# Minibinder design review: Methylomonas rubredoxin

The target is rubredoxin from Methylomonas.

Target sequence: MLTPDGESIRCALTATFENILASRMRELPIINPLLSVQTSALQRYGNEWLGILITPWSMNLTMLPISCDDWDYVPGAAFERRFPYGNYRFLVSHADGVGPYALCSLFSPMFEFADQAAAQATAESALLALLAGPKPPSLSRRDWLRGAWSENAAS

Starting binder: QKKLSLEELKRRFEEIREKLPDEYDEIYLQFYDFVSNAKNYTEEEFERRHEVWHAVLEALIKRLEEEEQ

Co-folded model of the target and the binder:
């Protein structure tokens, strides 16, 4: 038994969501037909894999356990993870070929993205910002990287 | 035709959820994200998304009817 490397997990996750698109999601009004399923390179974050999953209907942070035995979470559960940029809430799911994984939505729907390259550039920027932490106020119009949606005044 | 309020739209999505296969859980994740962010959208952004979600609800109801014959 080998611990799957990040690339094999990335491919499996991509294939899973390509099947979801083909079987259930295609033709739904939320689909941006100019986009396709794409999973970023996965990187380690603590004892988990971290990346971004782009689909024609959403852009999500994704986390997976390095070994499926590392999670006690069951499908439907939620958990929070702390990143330099903020706290993010993930919903746990499971798929054949991948095992357990979790998603946190960053964008939905995806109609603002004109093509895959635009979505990919945003996903790459989002992951960098997540791991670098908040920056001084910028020209960003969205706070899409805050994650917390934030009940921020609740301090 | 008059659009459903956000709360009525949420109720309608919840009513059919039990009848849908687990593969549709992705739709619900995105729908609840829309509901949670409703106060953060401009009026134009909200209206556009609201229209999309109305259309999604109609599409899901139609698929359920087709599966039942």
């Amino acid at each position: 038994m080998l611990t799957p490397d990040g690339e094999s997990i990335r491919c499996a996750l991509t294939a899973t969501f390509e099947n979801i698109l083909a079987s259930r999601m295609r033709e739904l009004p939320i689909i941006n037909p100019l986009l396709s399923v794409q999973t970023s390179a996965l990187q380690r974050y603590g004892n988990e894999w971290l990346g971004i999953l782009i689909t024609p209907w959403s852009m999500n942070l994704t986390m997976l356990p390095i070994s499926c035995d590392d999670w006690d979470y069951v499908p439907g559960a939620a958990f929070e993870r702390r990143f330099p940029y903020g706290n993010y809430r993930f919903l746990v799911s499971h798929a054949d070929g991948v095992g357990p994984y979790a998603l946190c939505s960053l964008f939905s729907p995806m109609f603002e993205f004109a093509d895959q390259a635009a979505a990919q550039a945003t996903a790459e920027s989002a992951l960098l910002a997540l791991l670098a932490g908040p920056k001084p106020p910028s020209l960003s119009r969205r706070d899409w990287l805050r994650g917390a949606w934030s009940e921020n005044a609740a301090s | 035709q008059k659009k459903l309020s956000l709360e009525e739209l949420k109720r309608r999505f919840e009513e059919i959820r039990e009848k849908l296969p687990d593969e549709y859980d992705e739709i619900y994740l995105q729908f609840y994200d829309f509901v949670s962010n409703a106060k953060n959208y401009t009026e134009e952004e909200f209206e556009r998304r609201h229209e999309v979600w109305h259309a999604v609800l109609e599409a899901l109801i139609k698929r359920l009817e087709e599966e039942e014959q």

All structures and binding changes here are computed by a model that judges predicted interfaces, and none is measured.

## Helix 2 and the surface around target Trp57

Gln30Glu + Val52Ala alters both interface helices of the binder. Gln30, in helix 2, lies against target Trp57 and hydrogen bonds to target Ser58, Ser105 and Ser108. Val52, in helix 3, rests on target Ile30 and Phe111. In this model, the pair appears to leave the binder worse at binding, and the starting design stays. The variant cannot be placed reliably on the target. Glutamate adds a charge and cannot donate hydrogen bonds as glutamine does, while alanine offers less nonpolar surface, so either could be responsible.

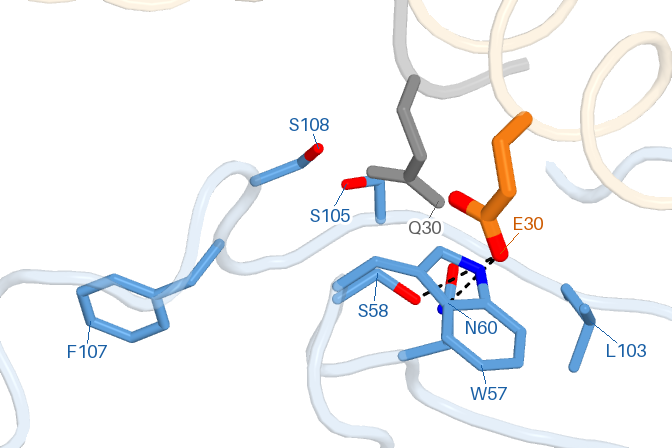
Gln30Glu near target Trp57, Ser58, Ser105 and Ser108, with the old side chain gray, the new one orange and target residues blue. Throughout, dashed lines are the polar contacts of just the one model drawn; some don't hold up in repeat predictions, and the text doesn't count them.

Glu26Gln changes a helix 2 residue that touches target Phe17 and Trp57 and hydrogen bonds to the latter. The predicted interaction gains strength, and this variant becomes the running best. Gln26 keeps both aromatic neighbors and adds target Ile20, though the hydrogen bond is absent in this pose. A neutral amide probably costs less to bury among these nonpolar groups than a carboxylate.

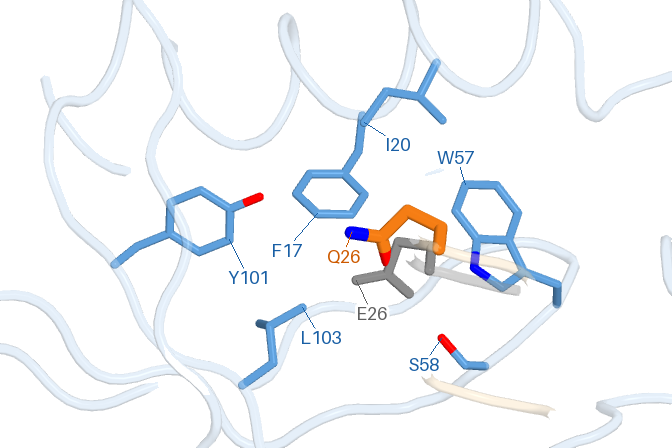
Glu26Gln beside target Phe17, Ile20 and Trp57.

Leu29Met replaces a helix 2 side chain resting on target Leu91. Judged against the target, the variant shows essentially no change in predicted affinity, so Leu29 stays. Methionine reaches target Leu103 as well. Elsewhere, hydrogen bonds form to target Tyr101, Asn60 and the Ser108 backbone, while binder Gln26 leaves Trp57 and binder Gln30 leaves Ser108. These gains and losses may cancel.

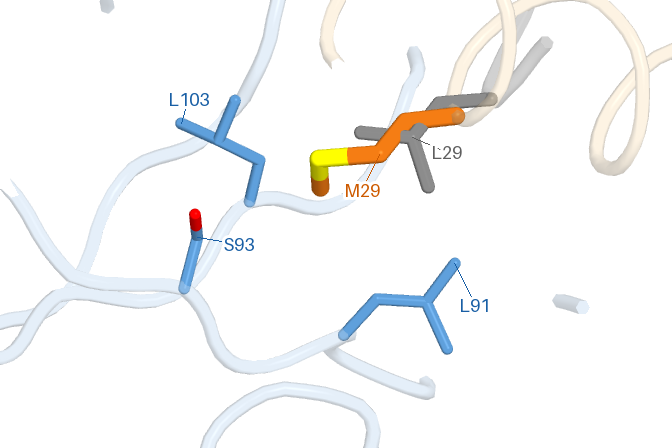
Leu29Met with target Leu91, Ser93 and Leu103.

## The target's Leu28 to Ile30 loop and the interface rim

Leu60Ala shortens a helix 3 residue that only grazes target Leu28. As a result, predicted affinity is lost, and the change is dropped. Alanine makes no lasting contact, and the binder shifts on the target. So light a contact hardly explains the loss, but the leucine may also steady the binder's own helices.

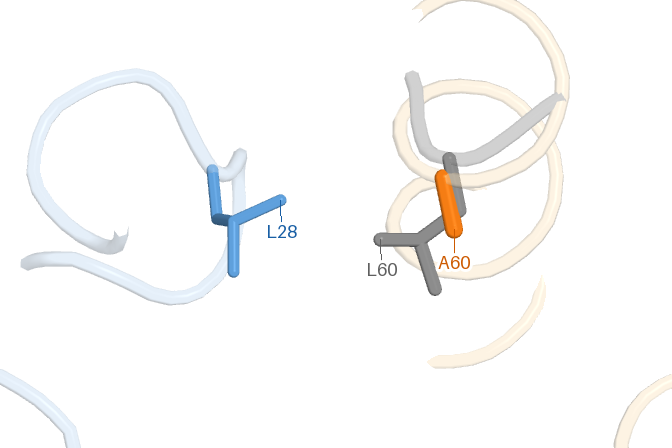
Leu60Ala next to target Leu28.

Asn37Thr + Val56Phe pairs a helix 2 residue that brushes target Glu151 with a helix 3 residue seated on target Pro29 and Ile30. Together the changes lower modelled affinity, and neither is kept. Thr37 has no regular partner, and Phe56 trades Pro29 for target Leu28. The binder moves, its Gln26 loses target Ile20, and its Gln30 exchanges target Ser105 for Ser58 and Asn60. The ring may be too bulky for this spot, although its effect cannot be separated from the threonine's.

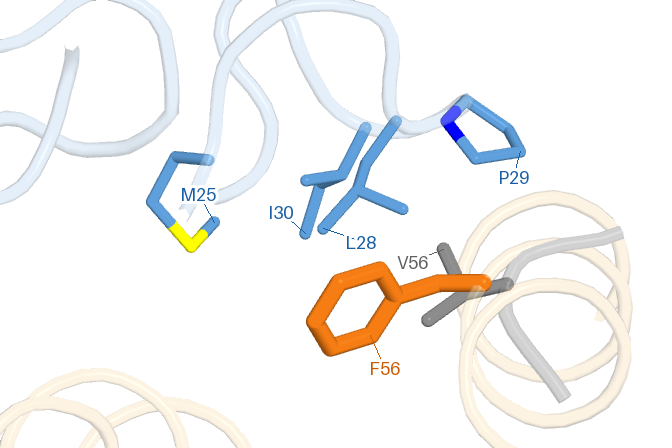
Val56Phe among target Met25, Leu28, Pro29 and Ile30.

Asn40Thr alters a helix 2 position with no consistent target contact. Binding is expected to stay about level with the running best, which keeps Asn40. Threonine just reaches target Arg142, and in the shifted pose binder Gln26 hydrogen bonds to target Tyr101. Neither seems to add much.

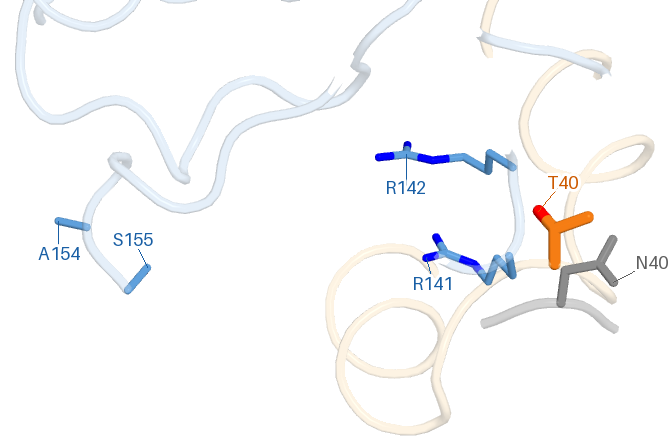
Asn40Thr near target Arg141 and Arg142.

## Between the target helix and Phe111

Gln26Glu + Ala55Trp restores the charge beside target Phe17, Ile20 and Trp57, and enlarges a helix 3 residue that sits on target Pro29. In this model, the binder appears far worse at binding, and the variant is discarded. No dependable pose emerges. Glu26 is already predicted to be less favorable, but the starting design docks with it, which suggests that tryptophan adds trouble by crowding Pro29.

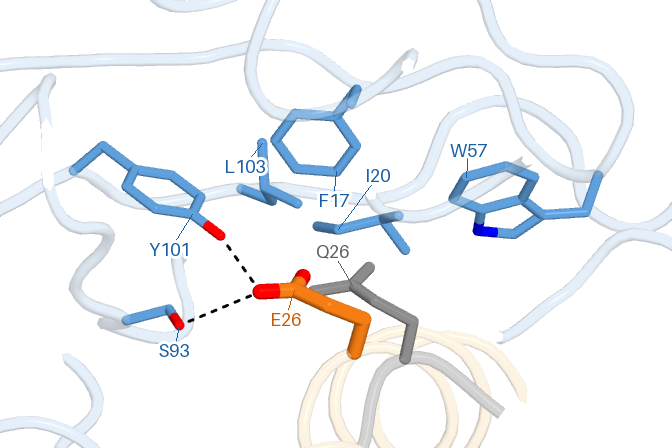
Gln26Glu with target Phe17, Ile20 and Trp57.

Ile27Ala trims a helix 2 side chain lying against target Met25 and Leu28. The modelled interaction gains strength, making this the running best. Ala27 touches only Met25, and binder Tyr24 now meets Leu28. Binder Glu23 loses a salt bridge to target Arg24, and binder Gln30 stops pressing against target Ser108. The contacts do not clearly explain the gain, though a smaller side chain may let the helix settle more comfortably.

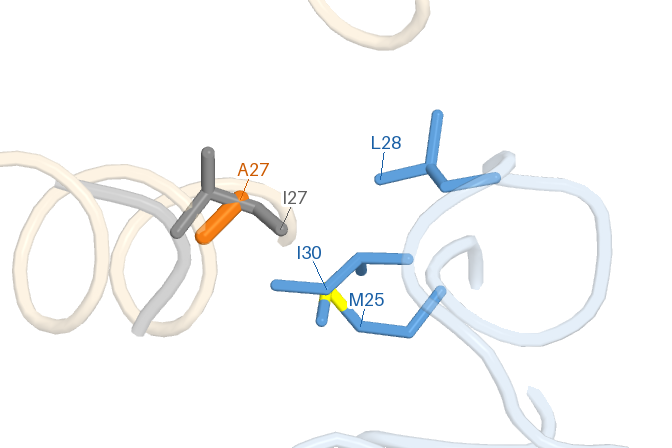
Ile27Ala facing target Met25, Leu28 and Ile30.

Val52Ile + Trp53His changes neighbors in helix 3. Both touch target Ile30, and Val52 also meets target Phe111. The computed verdict is a gain in affinity, and both changes are carried forward. Ile52 extends to target Pro109, while His53 only skims Ile30. The binder shifts so that its Gln30 leaves target Ser58 and meets target Ile30, and its Tyr24 leaves Leu28. The longer residue at 52 or the smaller ring at 53 could account for the gain.

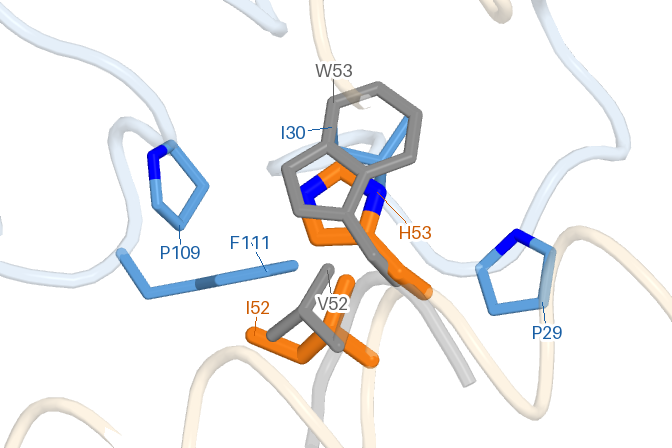
Val52Ile + Trp53His with target Pro29, Ile30, Pro109 and Phe111.

## The Ser108 to Phe111 loop and the binder's framework

Arg49Met replaces a helix 3 residue that lies along target Pro109 and hydrogen bonds to the backbone of target Ser108. Predicted affinity is lost by a wide margin, so Arg49 stays. Methionine keeps the Pro109 contact but cannot supply that hydrogen bond. The pose moves, and binder Glu67 loses its salt bridge to target Arg24. The arginine probably anchors the helix to this loop.

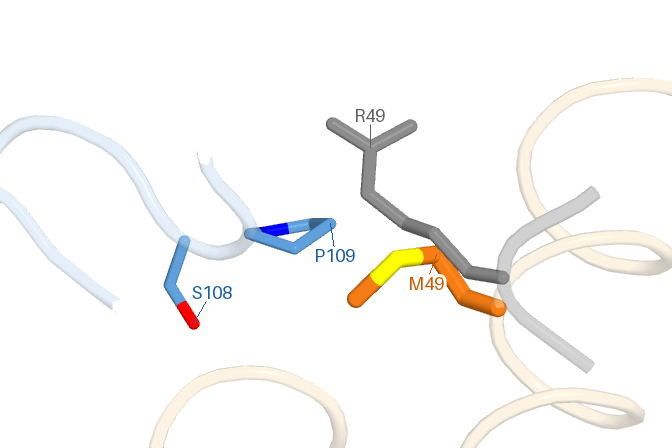
Arg49Met beside target Ser108 and Pro109.

Arg48Tyr + Leu60Arg alters helix 3 where Arg48 rests on target Phe111 and where Leu60 now rests on target Leu28. The pair sharply lowers predicted affinity and is not kept. The model finds no convincing placement. A charge against Leu28 may be costly, which would fit the earlier result of removing this leucine, but the tyrosine could also be to blame.

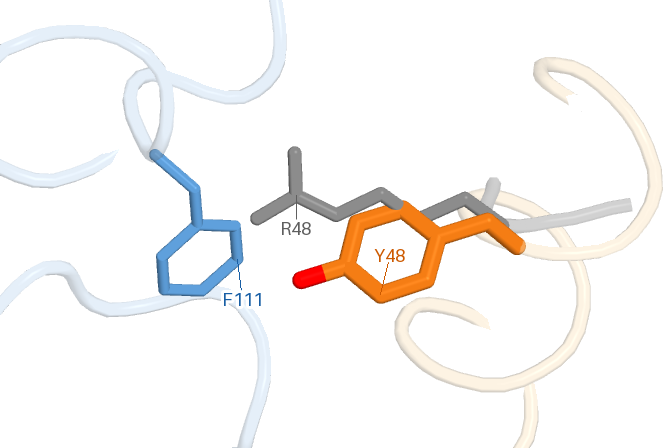
Arg48Tyr near target Phe111, with the variant laid onto the earlier design's pose.

Lys39Pro changes a helix 2 residue that makes no sustained contact with the target. Binding is expected to fall far below the running best, and Lys39 remains. The variant has no trustworthy pose. Proline lacks a backbone hydrogen to donate and restricts the chain's geometry, so it probably distorts the fold that presents the binding residues.

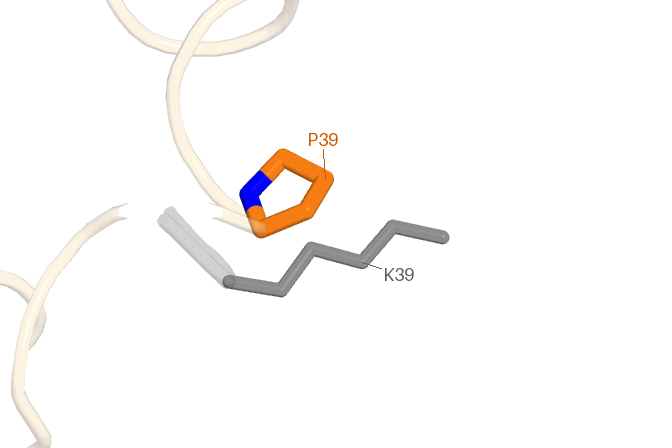
Lys39Pro, with no target residue close enough to be drawn.

## Target Arg24 and the neighboring nonpolar patches

Glu67Asp shortens the helix 3 residue that forms a salt bridge with target Arg24. In this model, the binder appears no better or worse at binding, and Glu67 is retained. Aspartate does not hold the bridge, but binder Arg63 also ceases to sit near the like charge of Arg24. The effects may offset each other, or this peripheral bridge may be worth little.

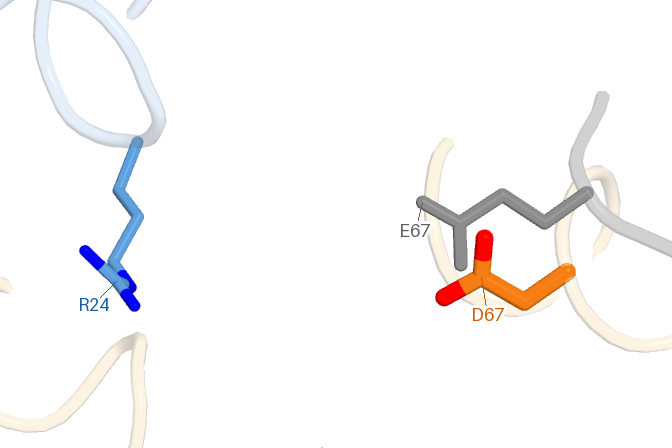
Glu67Asp opposite target Arg24.

Gln26Met replaces a residue that, in the running best, touches target Ile20, Met25 and Trp57 and hydrogen bonds to Trp57. The predicted interaction loses a great deal of strength, so Gln26 stays. Methionine keeps Met25 and Trp57 as neighbors but gives up Ile20 and the hydrogen bond. The pose shifts, and binder Glu67 parts from target Arg24. Taken with the glutamate result, this suggests that the site prefers a polar but uncharged group.

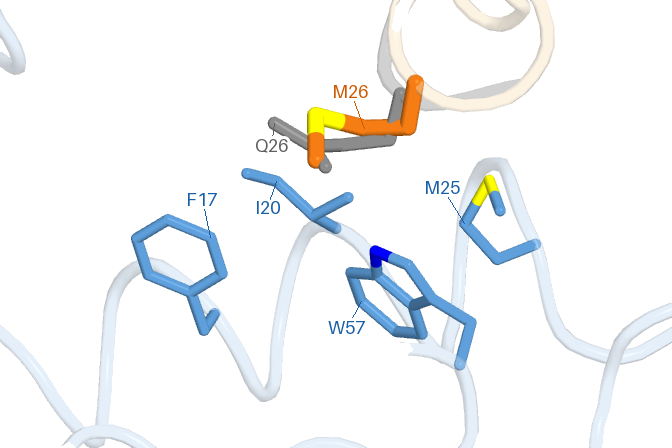
Gln26Met among target Phe17, Ile20, Met25 and Trp57.

Gln26Val + Ala55Tyr changes that same glutamine along with the alanine on target Pro29. The computed result is a large loss in affinity, and the variant is set aside. It cannot be docked with any certainty. Valine is short and has no polar tip for Trp57, while tyrosine may crowd Pro29 as proposed for tryptophan. Their separate effects are unknown.

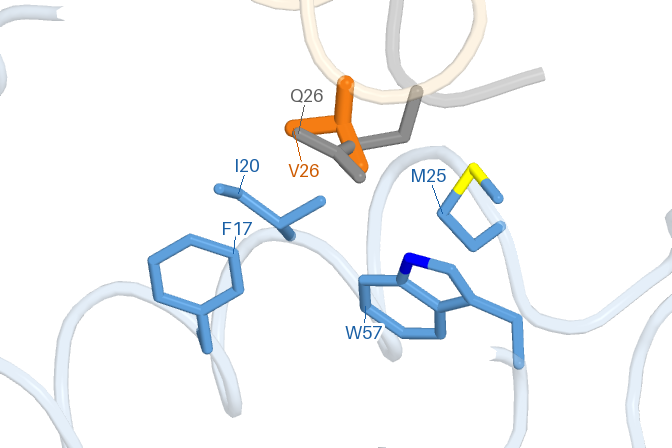
Gln26Val with target Phe17, Ile20, Met25 and Trp57.

Ile52Val reverses an earlier change at the residue touching target Ile30, Pro109 and Phe111. Predicted affinity is neither gained nor lost to any clear degree, and the running best keeps Ile52. Valine holds Ile30 and Phe111 but misses Pro109, and binder Arg63 again moves away from target Arg24. Since His53 is still present, Trp53His probably supplies most of the earlier pair's benefit.

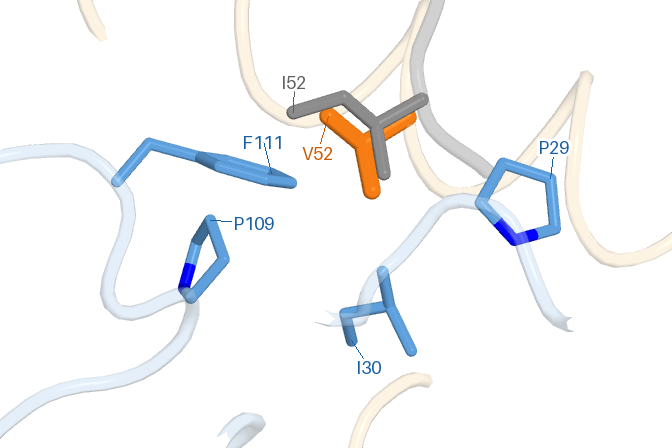
Ile52Val beside target Ile30, Pro109 and Phe111.

Glu23Val + Ala27Tyr alters helix 2 where Glu23 lies against target Arg24 and Ala27 lightly touches target Met25 and Leu28. The pair greatly lowers modelled affinity and is dropped. Val23 has no stable contact, and Tyr27 meets target Ile30 in a displaced pose. Binder Asp22 gains a salt bridge to Arg24 and binder Tyr28 reaches target Leu91, but the Gln26 hydrogen bond to Trp57 and the Glu67 salt bridge disappear. Excess bulk at 27 would fit the earlier result with alanine, though Val23 may contribute.

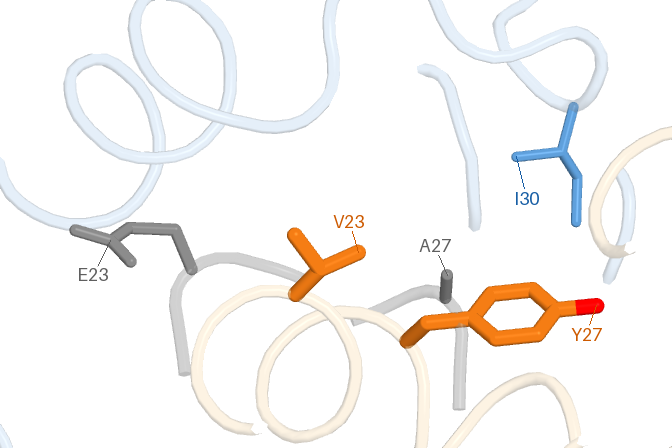
Glu23Val + Ala27Tyr near target Ile30, with the old binder laid onto the new pose.

## What the target asks of a binder

The best design overall carries Glu26Gln + Ile27Ala + Val52Ile + Trp53His. It is predicted to bind far better than the start, and its interface is modelled with confidence.

Final binder: QKKLSLEELKRRFEEIREKLPDEYDQAYLQFYDFVSNAKNYTEEEFERRHEIHHAVLEALIKRLEEEEQ

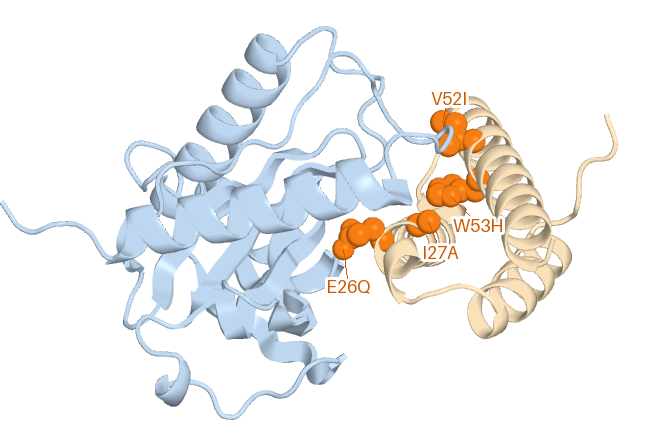
The whole final complex, with the target pale blue, the binder pale orange and the side chains that differ from the start as orange spheres.

On binder helix 2, the predictions favor neutral, polar side chains at the center of the interface. Gln26 fits against target Ile20 and Met25 while hydrogen bonding to Trp57, and both glutamate and methionine fare worse there. Gln30 sits between target Ile30 and Trp57 and bonds to Ser108, although it is never changed alone. Position 27 does best small.

On helix 3, they favor an arginine at 49 to bond with the target's Ser108 backbone, valine or isoleucine at 52 against target Ile30 and Phe111, and probably histidine over tryptophan at 53. Ala55, Val56 and Leu60 cover the target's Leu28 to Ile30 loop with small to medium nonpolar groups. Binder positions 29, 40 and 67 tolerate the conservative changes tried, and the Glu67 salt bridge to target Arg24 looks optional.

The predictions argue against proline at binder position 39, against removing Leu60, and against giving up the polar ends of Gln26 or Arg49. Large aromatic rings at 27, 55 and 56 also look unpromising, though each is tested only alongside another change.